The target is 3-methylmercaptopropionyl-CoA ligase.

Its sequence is: MVVRGGENVYPREIEEYLYRHPAIGMVQVFGVPDDRTGEEIAVWMVLREGREATAEEIIDFCRVQIAHFKIPRYVEFVDDVHMTVTGKVQKFRMREAMAEKLGLSET

Our starting minibinder is: DEELELNDDAGGEDDGDLLVLVSTLKPSMSEARQARKIRRAVRDARRGNTKVLIFAEEREGKAGRRLFRKVLPKVRRLRRKYPNLRIKIRLV

This is the structural model for those sequences.
Amino acid sequence: MVVRGGENVYPREIEEYLYRHPAIGMVQVFGVPDDRTGEEIAVWMVLREGREATAEEIIDFCRVQIAHFKIPRYVEFVDDVHMTVTGKVQKFRMREAMAEKLGLSET
Amino acid sequence: DEELELNDDAGGEDDGDLLVLVSTLKPSMSEARQARKIRRAVRDARRGNTKVLIFAEEREGKAGRRLFRKVLPKVRRLRRKYPNLRIKIRLV
Repeated sequence: MVVRGGENVYPREIEEYLYRHPAIGMVQVFGVPDDRTGEEIAVWMVLREGREATAEEIIDFCRVQIAHFKIPRYVEFVDDVHMTVTGKVQKFRMREAMAEKLGLSET
Repeated sequence: DEELELNDDAGGEDDGDLLVLVSTLKPSMSEARQARKIRRAVRDARRGNTKVLIFAEEREGKAGRRLFRKVLPKVRRLRRKYPNLRIKIRLV
């Protein structure tokens, strides 16, 4: 669960919708720290081979179907999203990696 | 902190709810792979209506600082070429 600006956001709901997009092969949605909203929504996506889509095209796909506060803010297209038996551990590491990349610090 | 000194924000500090495209660069990548990733990220941002592109460099001491020095001139050229695209660099 991601809490964005006081609203509860469930990554699985967003992931399930995104999997309907014909260009998406794999997707992981997770929260990252944000000083203003508490958390923000980030997504790692792997496109199907031979397919192309921009972040805005995918976000526009979401805007028709889900509330604005659930729309991801940060998008990264990656070569592979490693699946693990312990899904919680994987998302925790994704959160830490993205927060580090964005320079989000607790101190 | 070194992050603040190495962050290169050319746009305003408030991006609002703008969509952010993130592209990770690693010191372990070959220069050719880094160049391809930079070109692809810019292409993807321009093809969409994405106004914010962040190049995130993994910090690995001297290697990370060398990568930052090589990437910064390329980003500065890209900013001049595409003034409507807010390109940021984060060394983490």

The structures and the changes in binding all come from computed predictions, not from measurements.

Glu3Ala + Leu18Phe + Arg90Met yields a binder that, compared to the starting design, is predicted to grip the target less firmly. Originally, binder Leu18 makes a backbone hydrogen bond to target Arg73, binder Arg90 rests against target Leu102, and binder Glu3 has no lasting partner. The variant cannot be placed reliably on the target, and no single replacement can be blamed. The starting design remains our template, the best so far, on which each variant is built.

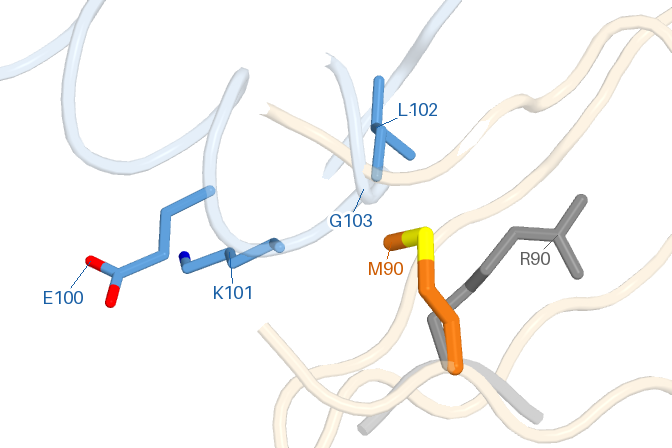
Arg90Met is overlaid on the earlier pose, with the old side chain gray, the new one orange, and target Glu100, Lys101, Leu102 and Gly103 blue. The close-ups each come from a single predicted structure, whose polar contacts are dashed; the text counts only contacts that most of the models share.

With Arg90Leu alone, predicted affinity is sharply down. The arginine, in the binder's third strand, lies against target Leu102, whereas the leucine variant finds no convincing position on the target. Leucine might seem a natural partner for leucine, but arginine's reach or its polar tip may matter here. We keep the arginine.

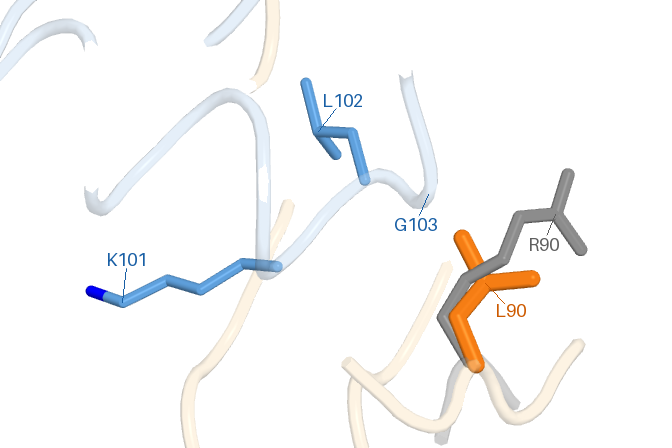
Arg90Leu is overlaid on the earlier pose beside target Lys101, Leu102 and Gly103.

Following Val22Ile, the complex is predicted to be less stable. Val22, in the binder's first strand, pairs its backbone with target Val75 and nestles against target Glu76 and Met98. With isoleucine, the binding arrangement becomes uncertain, perhaps because the site has little room for extra bulk. Valine stays.

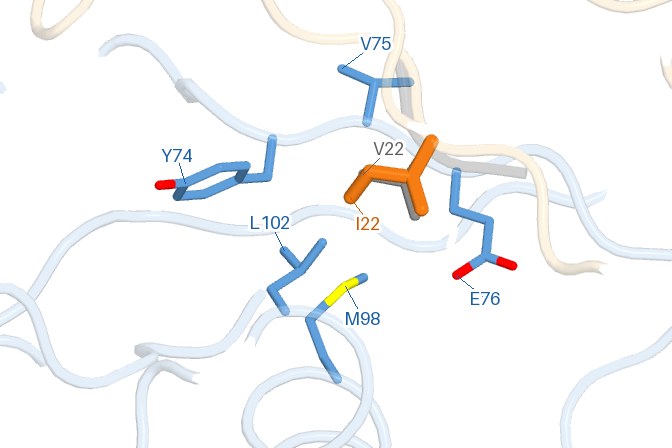
Val22Ile is shown among target Tyr74, Val75, Glu76, Met98 and Leu102.

Now Asp15Glu: predicted binding improves over the template. This binder loop residue only grazes target Arg73 as an aspartate, and as a glutamate, with the same charge on a longer arm, it has no persistent partner. The contacts do not explain the gain, but Glu15 enters the template.

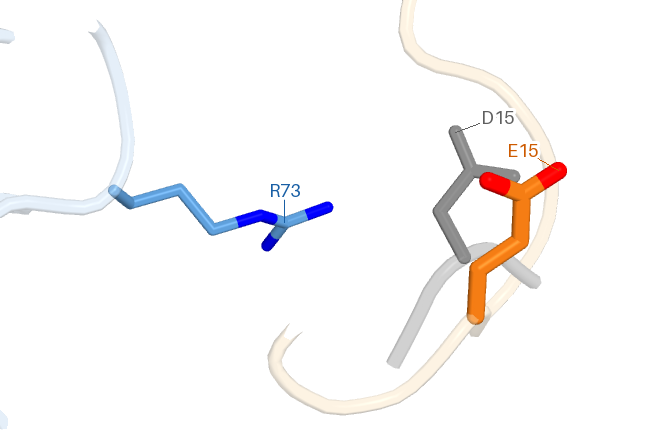
Asp15Glu is shown with target Arg73.

Val22Asn yields a binder that is expected to hold the target far less firmly than the template does. Valine's backbone pairing with target Val75 and its fit against target Glu76 and Met98 give way to an unresolved arrangement. Asparagine is polar and less suited to strands, so together with the isoleucine result, this suggests a need for something both compact and nonpolar. We set it aside.

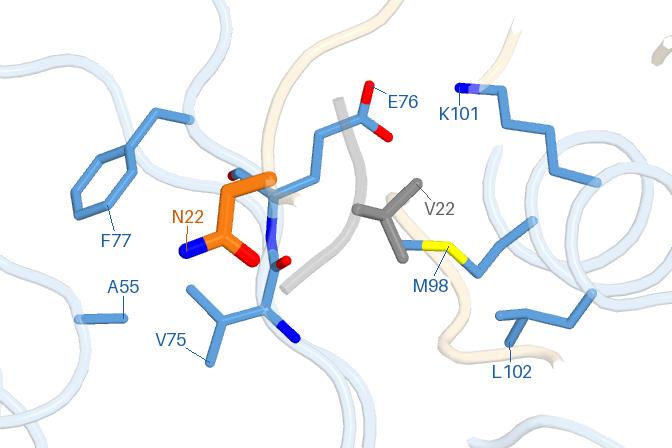
Val22Asn is overlaid on the earlier pose near target Val75, Glu76, Met98 and Leu102.

With Lys37Thr, predicted affinity is up. The lysine, on the binder's first helix, brushes target Phe77, while the threonine makes no lasting contact. Elsewhere, binder Arg40 gains a salt bridge to target Glu52, and binder Arg33 and Val22 settle against target Asp79 and Leu102, respectively, although binder Thr24 and Val92 give up some contacts. The benefit is probably indirect, and we carry Thr37 forward.

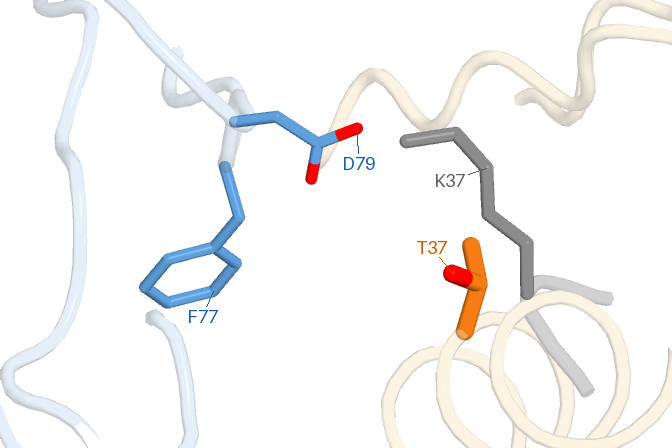
Lys37Thr is shown with target Phe77 and Asp79.

Following Leu21Phe + Arg33Lys + Arg36His, the modelled complex is much less stable. Binder Leu21 touches target Ala55, Val75 and Phe77, but phenylalanine retains only Ala55. Binder Lys33 preserves the salt bridge to target Asp79, while histidine at binder position 36 loses arginine's bonds to target Glu52 and the Arg51 backbone. Binder Arg40 also lets go of target Glu52. Both nonpolar and charged losses could contribute, and none of these replacements is kept.

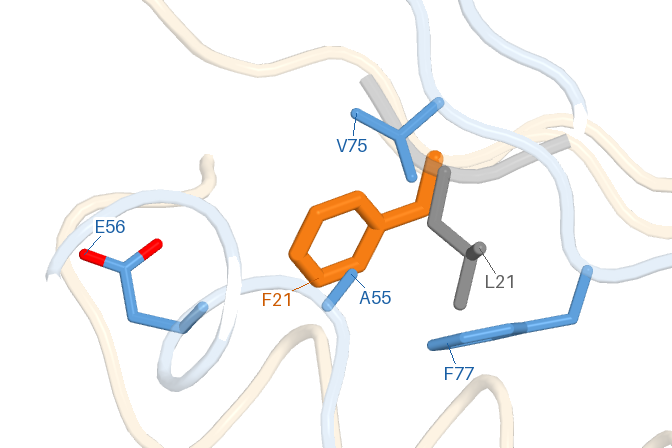
Leu21Phe is shown with target Ala55, Glu56, Val75 and Phe77.

Next, Asp44Arg: predicted binding deteriorates versus the template. The binder's helical aspartate sits against target Thr54 and Ala55 and hydrogen bonds to the backbone of target Ala55 and Glu56, at the start of a helix, where negative charge is often welcome. Arginine instead reaches target Glu52 and Phe77, with a backbone bond to Ala55. Meanwhile, binder Leu21, Val22 and Arg33 lose some packing, which may outweigh those gains in this setting. The template is unchanged.

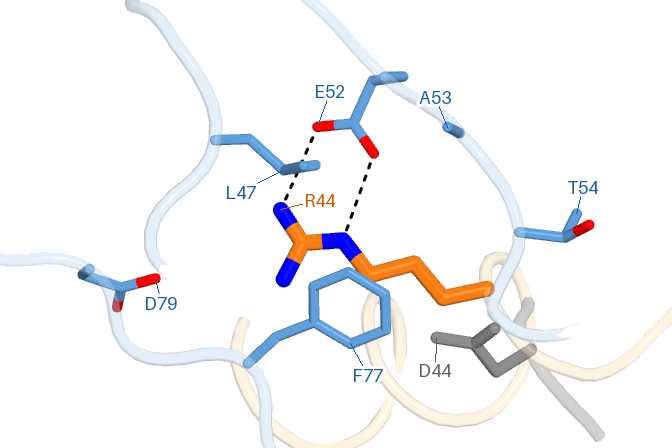
Asp44Arg is shown near target Glu52, Thr54 and Phe77, with the old binder overlaid on the new pose.

Glu15Asp + Asp44Arg + Glu57Val yields a binder that, compared to the template, is predicted to grip more firmly. On the binder, the restored Asp15 grazes target Arg73, Arg44 trades aspartate's hydrogen bonds for a place against target Phe77, and Val57 drops a faint contact with target Lys101. The binder shifts, bringing its Val22 and Thr24 against target Lys101 and restoring Thr24's backbone bond to target Glu76, while some packing is lost elsewhere. So a replacement that hurts alone can belong to a favorable combination, though we cannot assign the credit. All three enter the template.

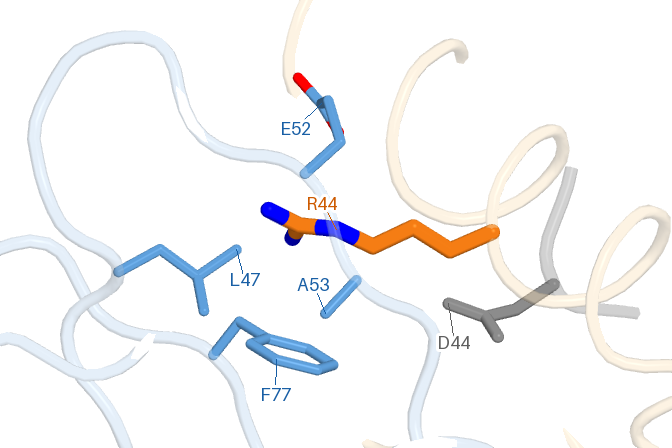
Asp44Arg is shown near target Leu47, Glu52, Ala53 and Phe77, with the old binder overlaid on the new pose.

With Ser23Arg, predicted affinity is down. Serine, in the binder's first strand, hardly reaches target Glu76. Arginine forms a salt bridge with target Asp79, leans on target Phe77 and bonds to its backbone, but neighboring binder Thr24 stops resting against target Lys101. That loss may matter, though the contacts give no clear explanation. Serine stays.

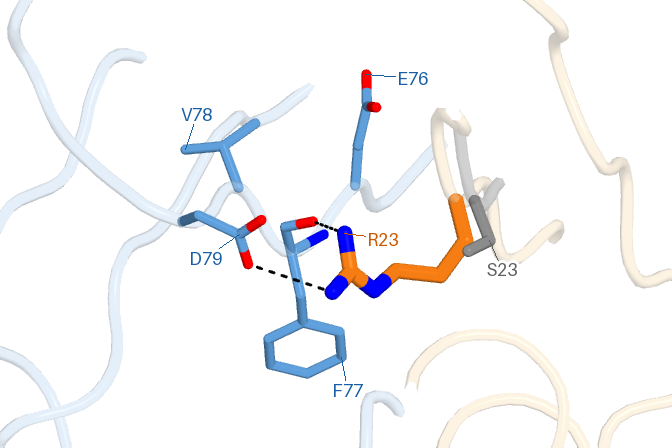
Ser23Arg is shown with target Glu76, Phe77, Val78 and Asp79.

Following Ala56Tyr, the complex is computed to be far less stable. Alanine, in the binder's second strand, sits against target Lys101. Tyrosine keeps that contact, adds a hydrogen bond to the same residue's backbone and reaches target Leu102. Yet binder Leu21, Val22 and Val92 lose their hold on target Val75, Lys101 and Glu100, respectively. The large ring may wedge the surfaces apart, and we keep alanine.

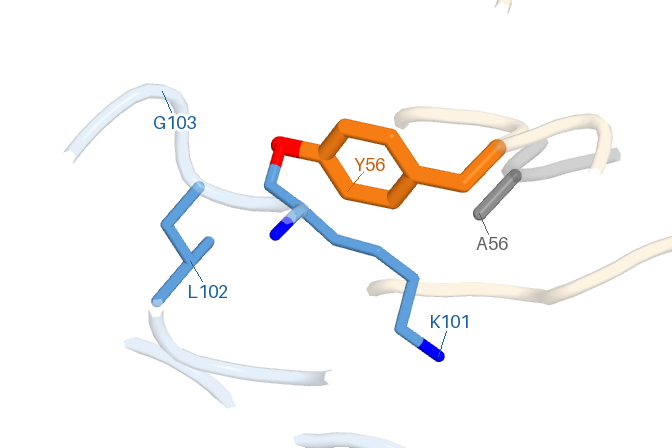
Ala56Tyr is shown with target Lys101, Leu102 and Gly103.

Now Thr50Ala: modelled binding weakens versus the template. This binder loop threonine hydrogen bonds to target Glu56 through both backbone and side chain. Alanine, lacking the hydroxyl, keeps neither interaction, and binder Leu19 also slips off that glutamate. The hydroxyl seems to help anchor the loop, and threonine is retained.

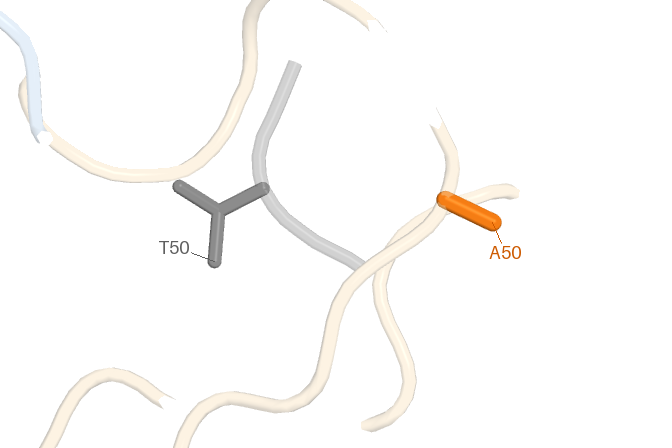
Thr50Ala is shown with the old binder overlaid on the new pose and no target residue near enough to draw.

Ala56Asp yields a binder whose predicted grip is far weaker than the template's. We might expect aspartate to pair with target Lys101, where alanine rests, but it finds no steady partner. The binder shifts, its Thr24 loses target Lys101, and its Leu21 loses target Val75. Taken with tyrosine, this suggests that the position suits a small nonpolar side chain. Alanine stays.

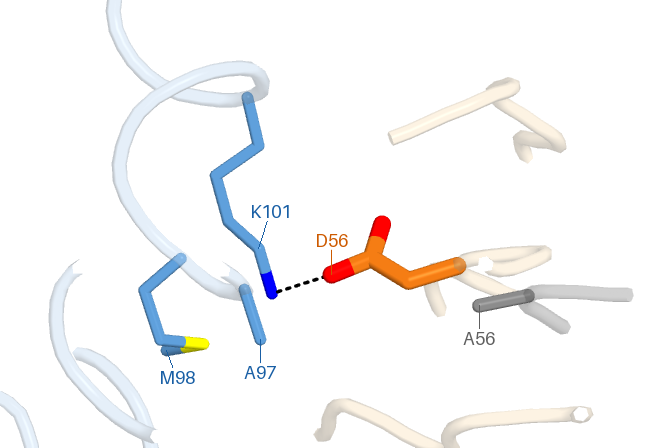
Ala56Asp is shown with target Ala97, Met98 and Lys101.

For Leu21His, computed affinity goes down. The binder's leucine lies against target Val75 and Phe77, whereas histidine only skims target Ala55 and Val75. A polar ring probably fits this greasy patch less well than a branched hydrocarbon, and the template keeps leucine.

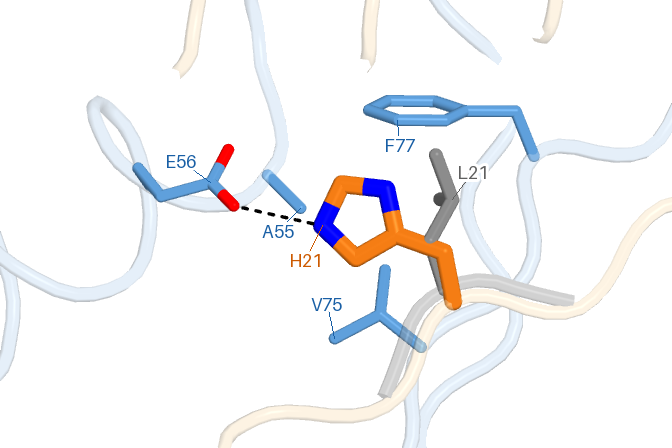
Leu21His is shown with target Ala55, Glu56, Val75 and Phe77.

Following Arg40Thr, the predicted complex is about equally stable. The binder's helix loses this arginine's salt bridge to target Glu52, and threonine puts nothing in its place. That bridge apparently contributes little, as often happens when water competes for charged groups. With no gain, the template stands.

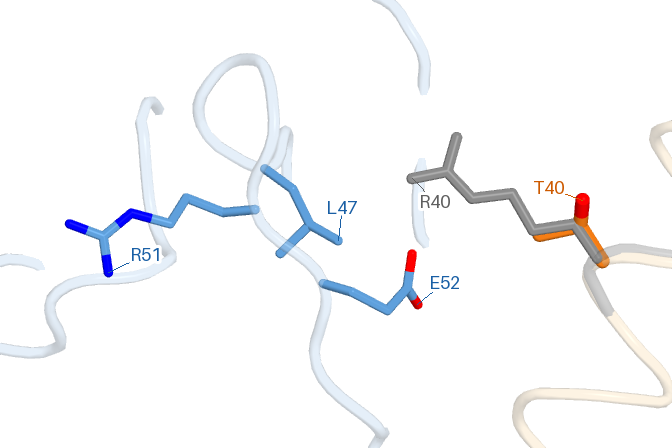
Arg40Thr is shown with target Leu47, Arg51 and Glu52.

Take Ser23Asn + Thr24Asp + Arg33Tyr: predicted binding deteriorates greatly versus the template. Binder Thr24 hydrogen bonds to both target Glu76 and Lys101. Aspartate forms a salt bridge with the lysine but puts negative charge beside the glutamate. Binder Tyr33 reduces a salt bridge with target Asp79 to a hydrogen bond, while binder position 23 still only grazes target Glu76. Repulsion is a plausible cause, though it is not tested alone. We keep none of these.

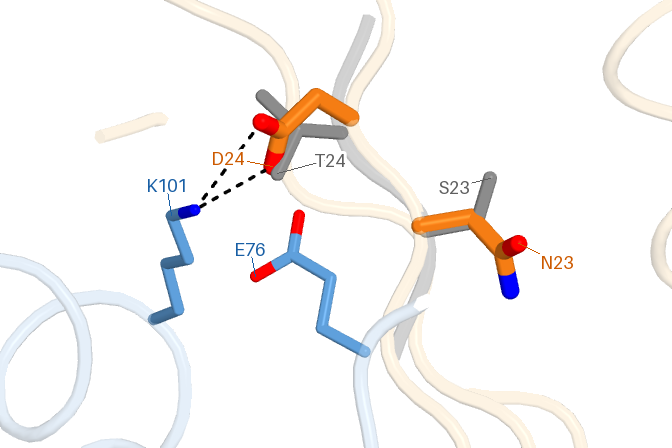
Thr24Asp and Ser23Asn are shown with target Glu76 and Lys101.

Leu19Tyr + Leu21Pro + Thr50Ser yields a binder that is predicted to grip far less firmly than the template. Binder Tyr19 keeps leucine's contacts with target Ala55, Glu56 and Ile59 but loses Arg73. Binder Pro21 loses target Phe77 and scarcely meets Val75, and binder Ser50 releases target Glu56 despite having a hydroxyl. Proline tends to disrupt strands, which makes it a suspect, but all three replacements shed contacts. None is carried forward.

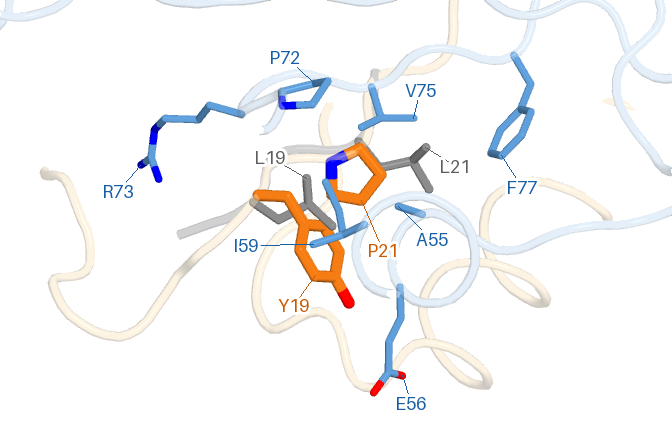
Leu19Tyr and Leu21Pro are shown with target Ala55, Glu56, Ile59, Arg73, Val75 and Phe77.

The best design overall carries Lys37Thr + Asp44Arg + Glu57Val, with position 15 back at aspartate. It is predicted to bind far better than the start, and its interface is modelled with confidence.

Its sequence is: DEELELNDDAGGEDDGDLLVLVSTLKPSMSEARQARTIRRAVRRARRGNTKVLIFAVEREGKAGRRLFRKVLPKVRRLRRKYPNLRIKIRLV

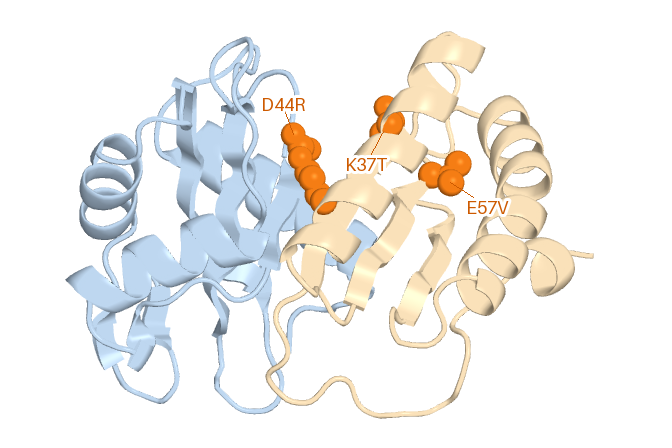
The whole final complex is shown with the target pale blue, the binder pale orange, and side chains that differ from the start as orange spheres.

So what does this target want? The predictions favor a binder strand whose Val20 and Val22 pair with the target's backbone at Arg73 and Val75. Along that stretch, they favor leucine at 21 against target Val75 and Phe77, compact valine at 22 against target Met98, and neutral threonine at 24 between the opposite charges of target Glu76 and Lys101. Binder Leu19 covers the target helix at Ala55 and Ile59.

Around this core, the predictions favor binder Thr50 bonding to target Glu56, small binder Ala56 against target Lys101, and long binder Arg90 beside target Leu102. On the binder's helix, Arg33 pairs with target Asp79, Thr37 appears to help indirectly, Arg44 is favored only in combination, and the Arg40 salt bridge looks dispensable.

On the binder, the predictions argue against rings at 21, larger or polar side chains at 22, arginine at 23, bulk or negative charge at 56, nonpolar substitutes at 90 and, more tentatively, an acid at 24. A replacement that adds contacts of its own can still lower predicted affinity, so check whether the strand keeps its fit.